# Fitting a nanobody to a TNase-like domain

The surface covered by this nanobody consisted mainly of a strand and a neighbouring helix, with hydrophobic side chains set among lysines, an arginine and a glutamate. It belonged to a TNase-like domain-containing protein from the Cyanobacteriota/Melainabacteria group. Every structure and binding outcome here was computed, with no measurements behind it.

Target sequence: MKKFLIIVLTMFLNLSAFASERVQVTLSRIYDGDTIEVINEQNVKENIRLIGIDCFETKEIHRAYTQAYKNKMSIEEVTAKGVQQKKALVKLFETNNKKHLYLLRQGKDAYGRTLGIIYLGRLNINQYMLKSGNAMEYVYIKQ

Starting nanobody: DVQLQASGGGSVQAGGSLRLSCVASQNISDFLFMGWYRQVPGSQRERVALIFDDVTLYAGSVEGRFTISRDNAKNSIYLQMNNLKPEDSAVYYCRAYDNNDYWGQGTQVTVSS

Predicted complex (target, then binder):
Amino acid sequence: MKKFLIIVLTMFLNLSAFASERVQVTLSRIYDGDTIEVINEQNVKENIRLIGIDCFETKEIHRAYTQAYKNKMSIEEVTAKGVQQKKALVKLFETNNKKHLYLLRQGKDAYGRTLGIIYLGRLNINQYMLKSGNAMEYVYIKQ
Amino acid sequence: DVQLQASGGGSVQAGGSLRLSCVASQNISDFLFMGWYRQVPGSQRERVALIFDDVTLYAGSVEGRFTISRDNAKNSIYLQMNNLKPEDSAVYYCRAYDNNDYWGQGTQVTVSS
Repeated sequence: MKKFLIIVLTMFLNLSAFASERVQVTLSRIYDGDTIEVINEQNVKENIRLIGIDCFETKEIHRAYTQAYKNKMSIEEVTAKGVQQKKALVKLFETNNKKHLYLLRQGKDAYGRTLGIIYLGRLNINQYMLKSGNAMEYVYIKQ
Repeated sequence: DVQLQASGGGSVQAGGSLRLSCVASQNISDFLFMGWYRQVPGSQRERVALIFDDVTLYAGSVEGRFTISRDNAKNSIYLQMNNLKPEDSAVYYCRAYDNNDYWGQGTQVTVSS
């Protein structure tokens, strides 16, 4: 009876930890329109890839040339669009800087970045970037 | 506590130029962003220009005429204001943000026709 109660309490405490999926974080950096750095609930820097959206590269790196080819754009058009998308995200954070920032983790990508949804108060910024035309839809098919 | 000292305001005729300066009491590389905002009586403060990492943003009404810049060695940001219009008349405030919000006292800019 007492050993059963201890096991249930331990499982309940672990379930409570799982139930706390959305965590308050602090913005540390914006890399581009779909990638940010936060200071997480453990006071550690964490890179967040905004799940469900994709943005153009801001610099002339290999992926930017791939995007140029795939989208029938010049490299200059790709990087200019990437900068515009980054500026939109910066503006969103600056305009809402008094709102609390929340992270909902959705896993990790192949590069070890946290795939996540970011909320500014009640605003889902992944969806905002998509609906405002400042990001493209990225369909992630997870097995 | 962080202190921001804004200066460089004054009176100028339309088409003229002014340069605003804002000196911070600490290393400005520690801020997430800094910027210039302006306010006319009866209105809310509006963003004029912002520096955020390697990004600058401008209000549409000032783009091409105003330039924000940063000098980390002097712990300062600047606003070069060219081709000034009467509509640019306002109190201009310097702002810095590091998850706490800091404001300077403001400097008056008056542009006459």

Numbering runs sequentially along each chain, without an antibody scheme. Of the nanobody's three binding loops, CDR1 and CDR3 initially reached both the strand and the region around the helix's end, while CDR2 lay mostly along the helix.

## Trial 1: L32W and Y97L

Versus the starting design, the first baseline, L32W with Y97L was predicted to bind far worse. In CDR1, Leu32 had rested against target Leu27 and Ser28, and in CDR3, Tyr97 had hydrogen-bonded to the backbone of target Asn97. The variant could not be placed reliably, leaving its contacts unknown.

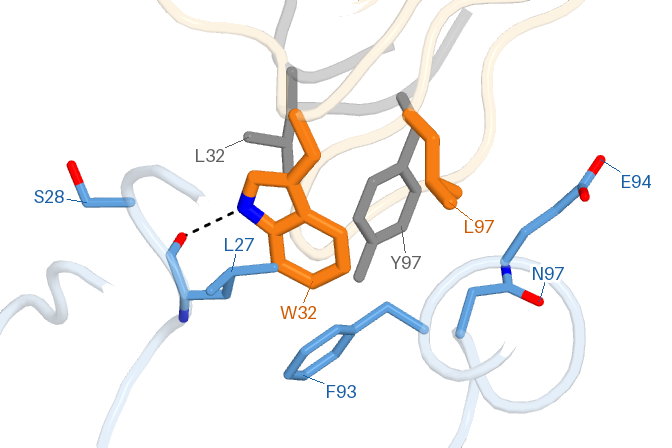
L32W and Y97L near target Leu27, Ser28 and Asn97, with old side chains gray, new ones orange and target residues blue. Each close-up shows one of several predicted models, with close polar atoms joined by dashes; the discussion ignores those that don't recur across predictions.

## Trial 2: Y97L

Carrying Y97L alone, the modelled complex appeared less stable than the baseline. Leucine still touched target Asn97 but lacked tyrosine's hydrogen bond, which may have mattered in this version of the interface.

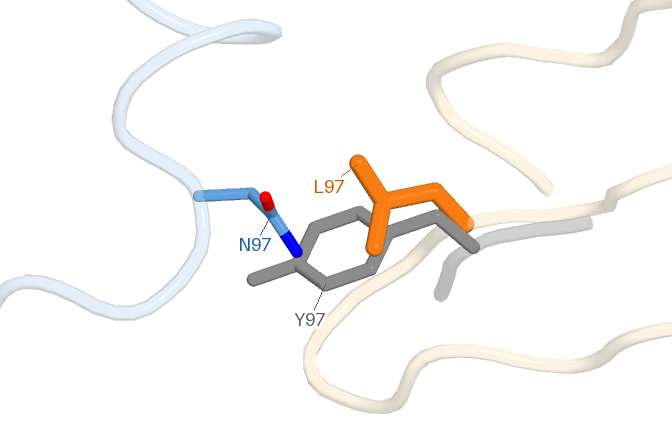
Y97L beside target Asn97.

## Trial 3: L32W and F52A

Following L32W and F52A, the target was expected to be bound better, and the pair became the baseline. Trp32 reached a hydrophobic patch of target Leu27, Ile30 and Phe93. In CDR2, Ala52 kept phenylalanine's contact with target Val90 but gave up Ile30. Removing one ring may have made room for another, which would fit tryptophan's poor showing alongside Phe52 in trial 1, although neither mutation was tested alone.

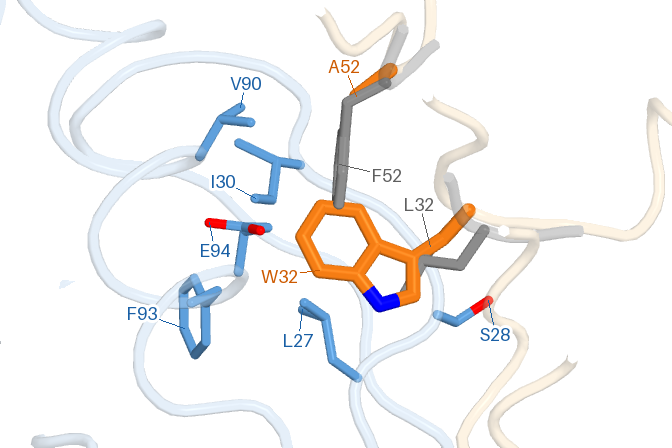
L32W and F52A among target Leu27, Ile30, Val90 and Phe93.

## Trial 4: N99G

With N99G, predicted binding stayed about level. In CDR3, Asn99 had touched target Thr26 and hydrogen-bonded to the Leu27 backbone, whereas glycine only grazed the strand. Binder Tyr97 picked up a bond to that backbone, perhaps compensating. The baseline kept Asn99.

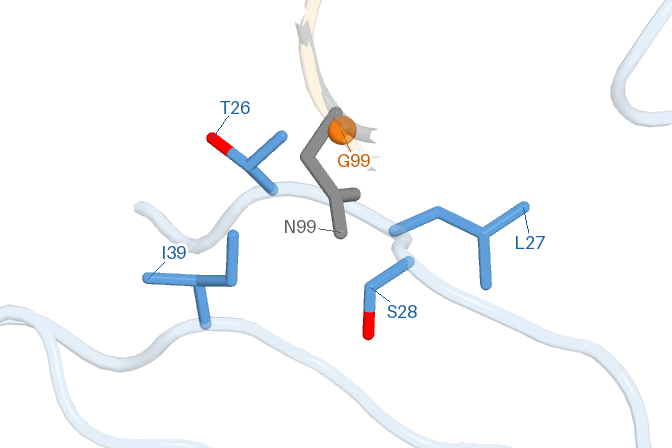
N99G near target Thr26 and Leu27, with the old binder laid onto the new pose.

## Trial 5: V55A

The V55A variant was predicted to engage the target far less strongly than the baseline did. In CDR2, Val55 had nestled against target Lys86, Lys87 and Val90. No dependable pose emerged for the variant, but alanine was probably too small to cover the hydrocarbon stems of those lysines.

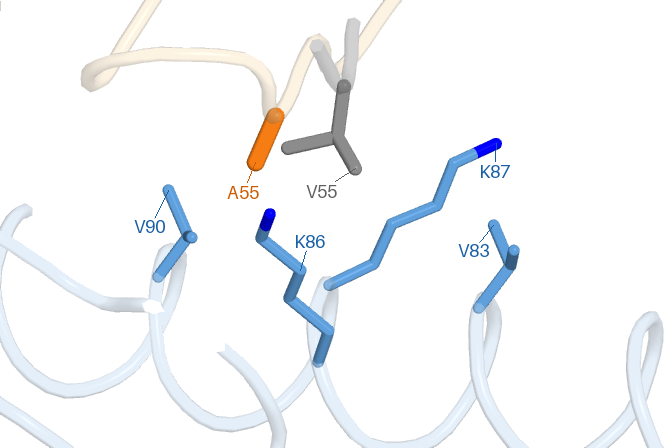
V55A facing target Lys86, Lys87 and Val90.

## Trial 6: Y97H and N99Q

In the variant with Y97H and N99Q, computed recognition of the target was better, and both were kept. His97 still touched target Asn97 and Gln99 still touched target Thr26, though both positions lost their hydrogen bonds to the target backbone. Elsewhere, binder Trp32 gained contact with target Glu94, and binder Asp54 formed a salt bridge to target Lys59, so the benefit may have been indirect.

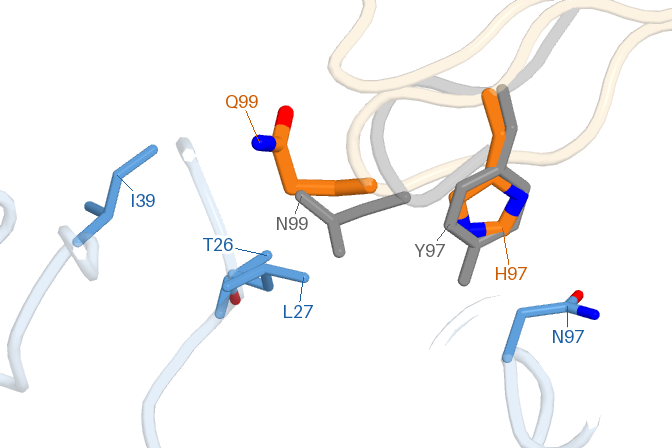
Y97H and N99Q near target Thr26, Leu27 and Asn97.

## Trial 7: F33L and D54E

Against the baseline, F33L with D54E bound worse in the prediction. Leu33 preserved CDR1's contact with target Glu94. The longer Glu54 kept the salt bridge to target Lys86 but traded Lys59 for Thr58 and Val83. Binder Trp32 also shifted off target Phe93, and framework Tyr37 lost its hydrogen bond to target Glu94, losses that plausibly outweighed the gains.

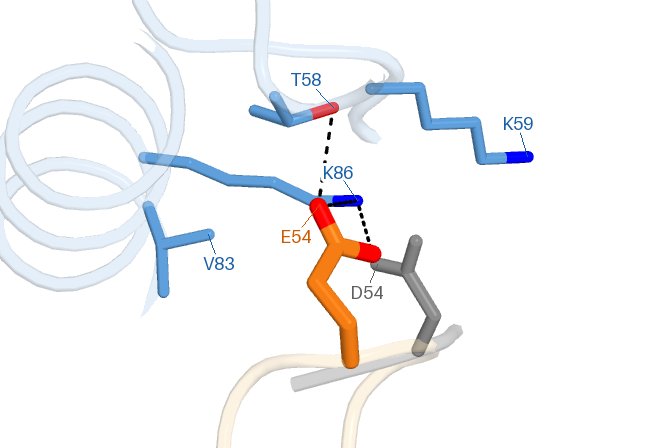
D54E among target Thr58, Lys59, Val83 and Lys86.

## Trial 8: L50G and L57I

With L50G and L57I in CDR2, the modelled complex appeared more stable and became the baseline. Gly50 gave up leucine's contact with target Glu94, while Ile57 lay against target Lys87 and Lys91 as leucine had. Binder Phe33 gained target Val90, and framework Arg47 no longer sat close to target Lys91. Closer packing and less repulsion between positive charges could explain the gain.

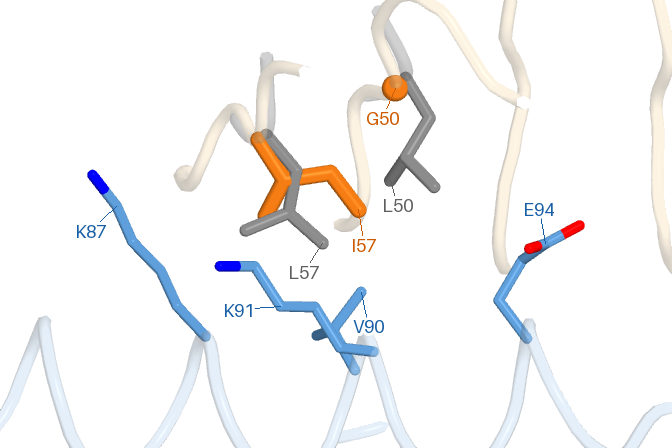
L50G and L57I along target Lys87, Val90, Lys91 and Glu94.

## Trial 9: H97L

After H97L, the target was expected to be bound better, and leucine joined the baseline. It retained contact with target Asn97 but lost a hydrogen bond that histidine had by then made to target Glu94. Binder Asp101 gained one to target Asn97, while two others disappeared. These contacts did not clearly explain the gain, but the contrast with trial 2 suggested that leucine's value depended on its surroundings.

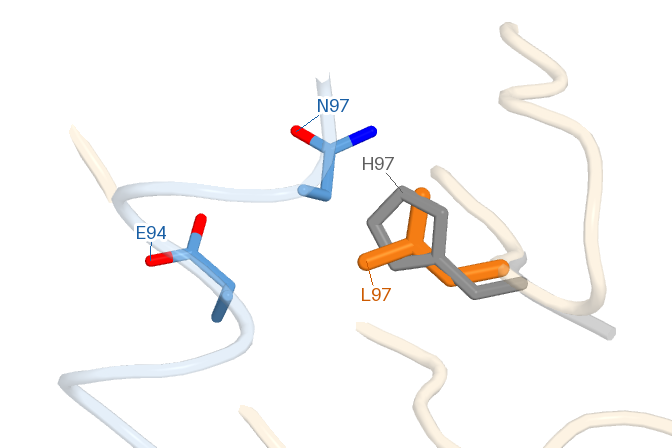
H97L near target Glu94 and Asn97.

## Trial 10: D53Y and D101E

Predicted binding with D53Y and D101E went down sharply. In CDR2, Asp53 had formed salt bridges to target Arg29 and Lys86, whereas neutral tyrosine merely leaned on Arg29. In CDR3, Glu101 exchanged the hydrogen bond to target Asn97 for a salt bridge to Lys98. Removing the acid between two positive charges was the likelier cost.

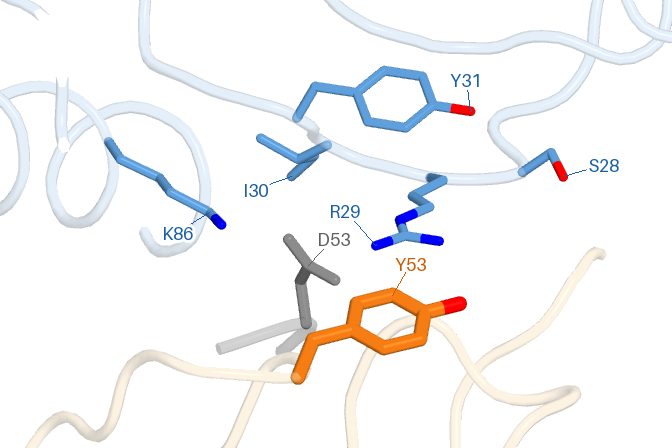
D53Y near target Arg29, Tyr31 and Lys86.

## Trial 11: W32L and D53N

The W32L and D53N variant engaged the target far less strongly than the baseline in the prediction, and its placement was uncertain. Leucine offered less surface to the target's hydrophobic patch, and asparagine had no charge to pair with target Arg29 and Lys86. Either could have contributed.

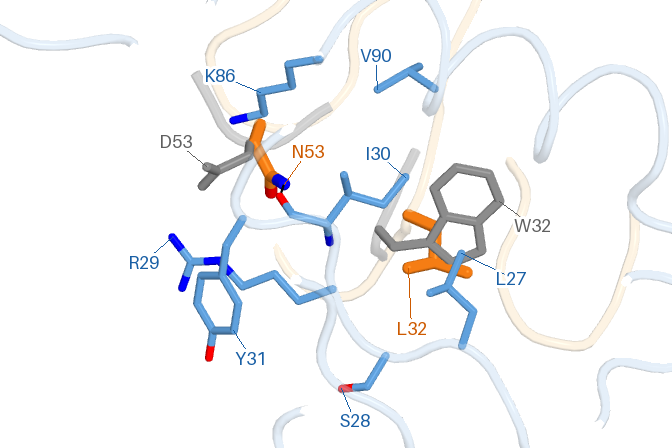
W32L and D53N near target Leu27, Arg29, Ile30 and Lys86.

## Trial 12: A52K and D53N

With A52K and D53N, computed recognition was far poorer. Again there was no trustworthy pose. Besides neutralising binder Asp53, the pair put a long, positive side chain where alanine had met target Val90, probably a poor match for a snug site near target lysines.

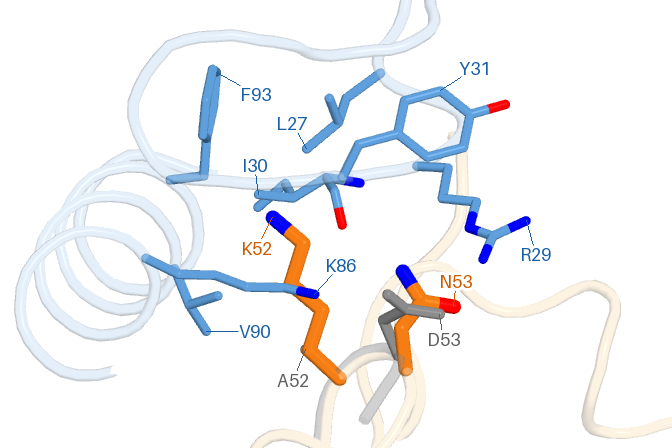
A52K and D53N near target Arg29, Lys86 and Val90, with the variant laid onto the earlier design's pose.

## Trial 13: W32F and I57L

Compared with the baseline, W32F with I57L was predicted to bind worse. Phe32 held target Leu27 and Phe93 but missed Ile30 and Glu94. Leu57 touched the same two target lysines as isoleucine, pointing tentatively to the smaller ring as the cause.

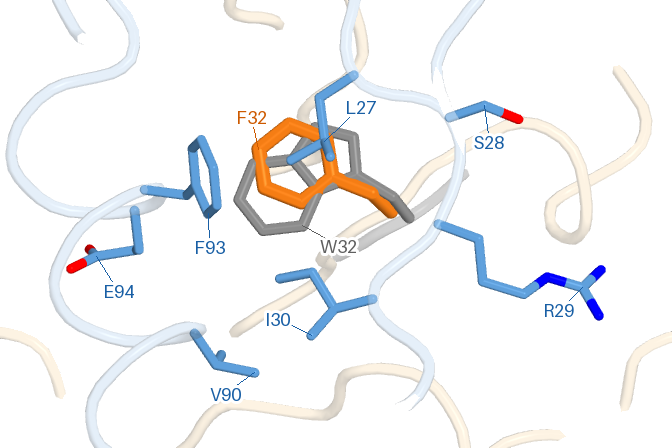
W32F against target Leu27, Ile30, Phe93 and Glu94.

## Trial 14: D30N and W32L

Carrying D30N and W32L, the modelled complex appeared far less stable than the baseline. Binder position 30, in CDR1, made no lasting contact before or after. Leu32 lay along target Leu27, Ser28 and Arg29, apparently too short to span strand and helix as tryptophan had.

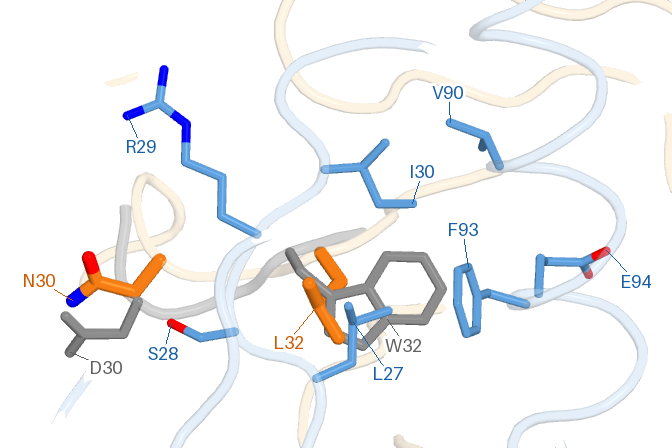
D30N and W32L with target Leu27, Ser28, Arg29 and Phe93.

## Trial 15: W32Q and L97N

Following W32Q and L97N, the target was expected to be bound far worse than by the baseline. Polar amides replaced the side chains that had covered the hydrophobic patch and target Asn97. Lost packing was a plausible cause, though the pose was too uncertain to show it.

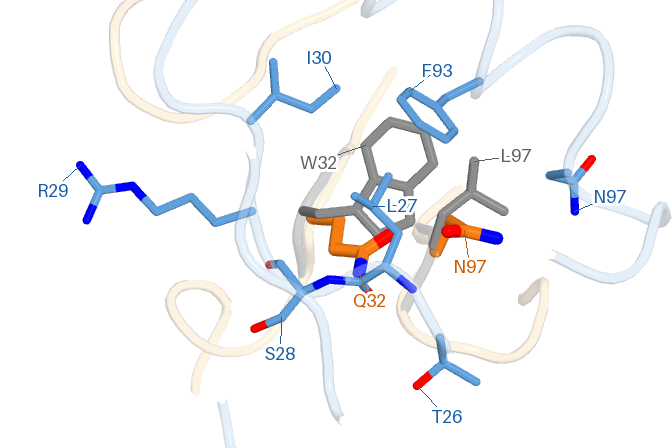
W32Q and L97N near target Leu27, Phe93 and Asn97, with the variant laid onto the earlier design's pose.

## Trial 16: W32L and D53E

With W32L and D53E, predicted binding fell steeply. Glu53 preserved both salt bridges to target Arg29 and Lys86, while Leu32 again lost target Ile30, Phe93 and Glu94. Keeping the charge seemed insufficient without the large ring, though glutamate's extra length may also have hurt.

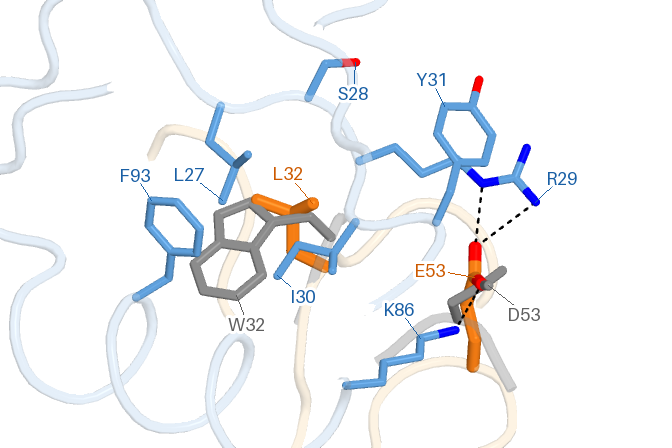
W32L and D53E near target Leu27, Arg29, Lys86 and Phe93.

## Trial 17: F33Y and V55H

The F33Y and V55H variant was predicted to engage the target much more weakly than the baseline did, and yielded no reliable arrangement. Tyrosine added a hydroxyl to the ring that had met target Val90 and Glu94. Histidine brought bulk and polarity where valine had fitted against target Lys86 and Lys87. Either might have disrupted packing on the helix.

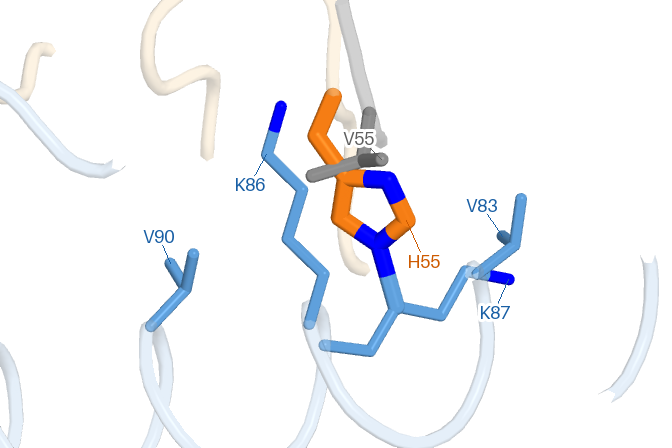
V55H facing target Val83, Lys86, Lys87 and Val90.

## Trial 18: T56S and I57V

In the variant with T56S and I57V, computed recognition was essentially intact, and the baseline stood. Binder residue 56 hydrogen-bonded to target Lys87 through its backbone, which serine preserved, and the smaller Val57 still reached target Lys87 and Lys91.

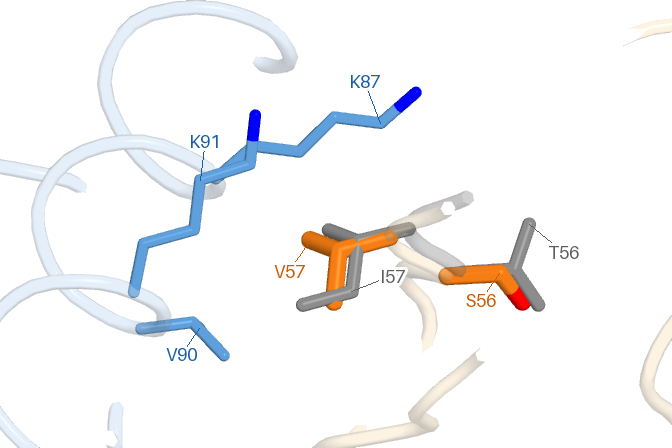
T56S and I57V beside target Lys87, Val90 and Lys91.

## What this target wants from a binder

The best design came from trial 9 and was predicted to bind far better than the start. It carried L32W, L50G, F52A, L57I, Y97L and N99Q.

Final nanobody: DVQLQASGGGSVQAGGSLRLSCVASQNISDFWFMGWYRQVPGSQRERVAGIADDVTIYAGSVEGRFTISRDNAKNSIYLQMNNLKPEDSAVYYCRALDQNDYWGQGTQVTVSS

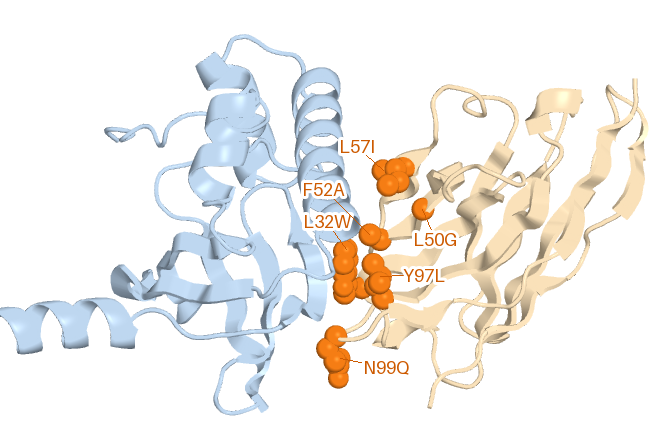
The final complex, with the target pale blue, the binder pale orange and side chains that differ from the start as orange spheres.

The predictions favored tryptophan at binder position 32, spanning target Leu27, Ile30 and Phe93, paired with a small alanine at 52. They also favored aspartate at binder position 53, between target Arg29 and Lys86, and compact hydrophobic side chains along the helix lysines: valine at 55 and isoleucine or valine at 57. Binder Tyr37, Arg47 and Arg95 supplied polar partners for target Glu94, though none was varied.

Binder positions 56 and 99 appeared more tolerant, and the preference at 97 seemed to depend on context. The predictions argued against shrinking Trp32 or Val55, neutralising Asp53, and putting lysine at 52 or histidine at 55. Of those warnings, only the one against shrinking Val55 rested on a mutation tested alone.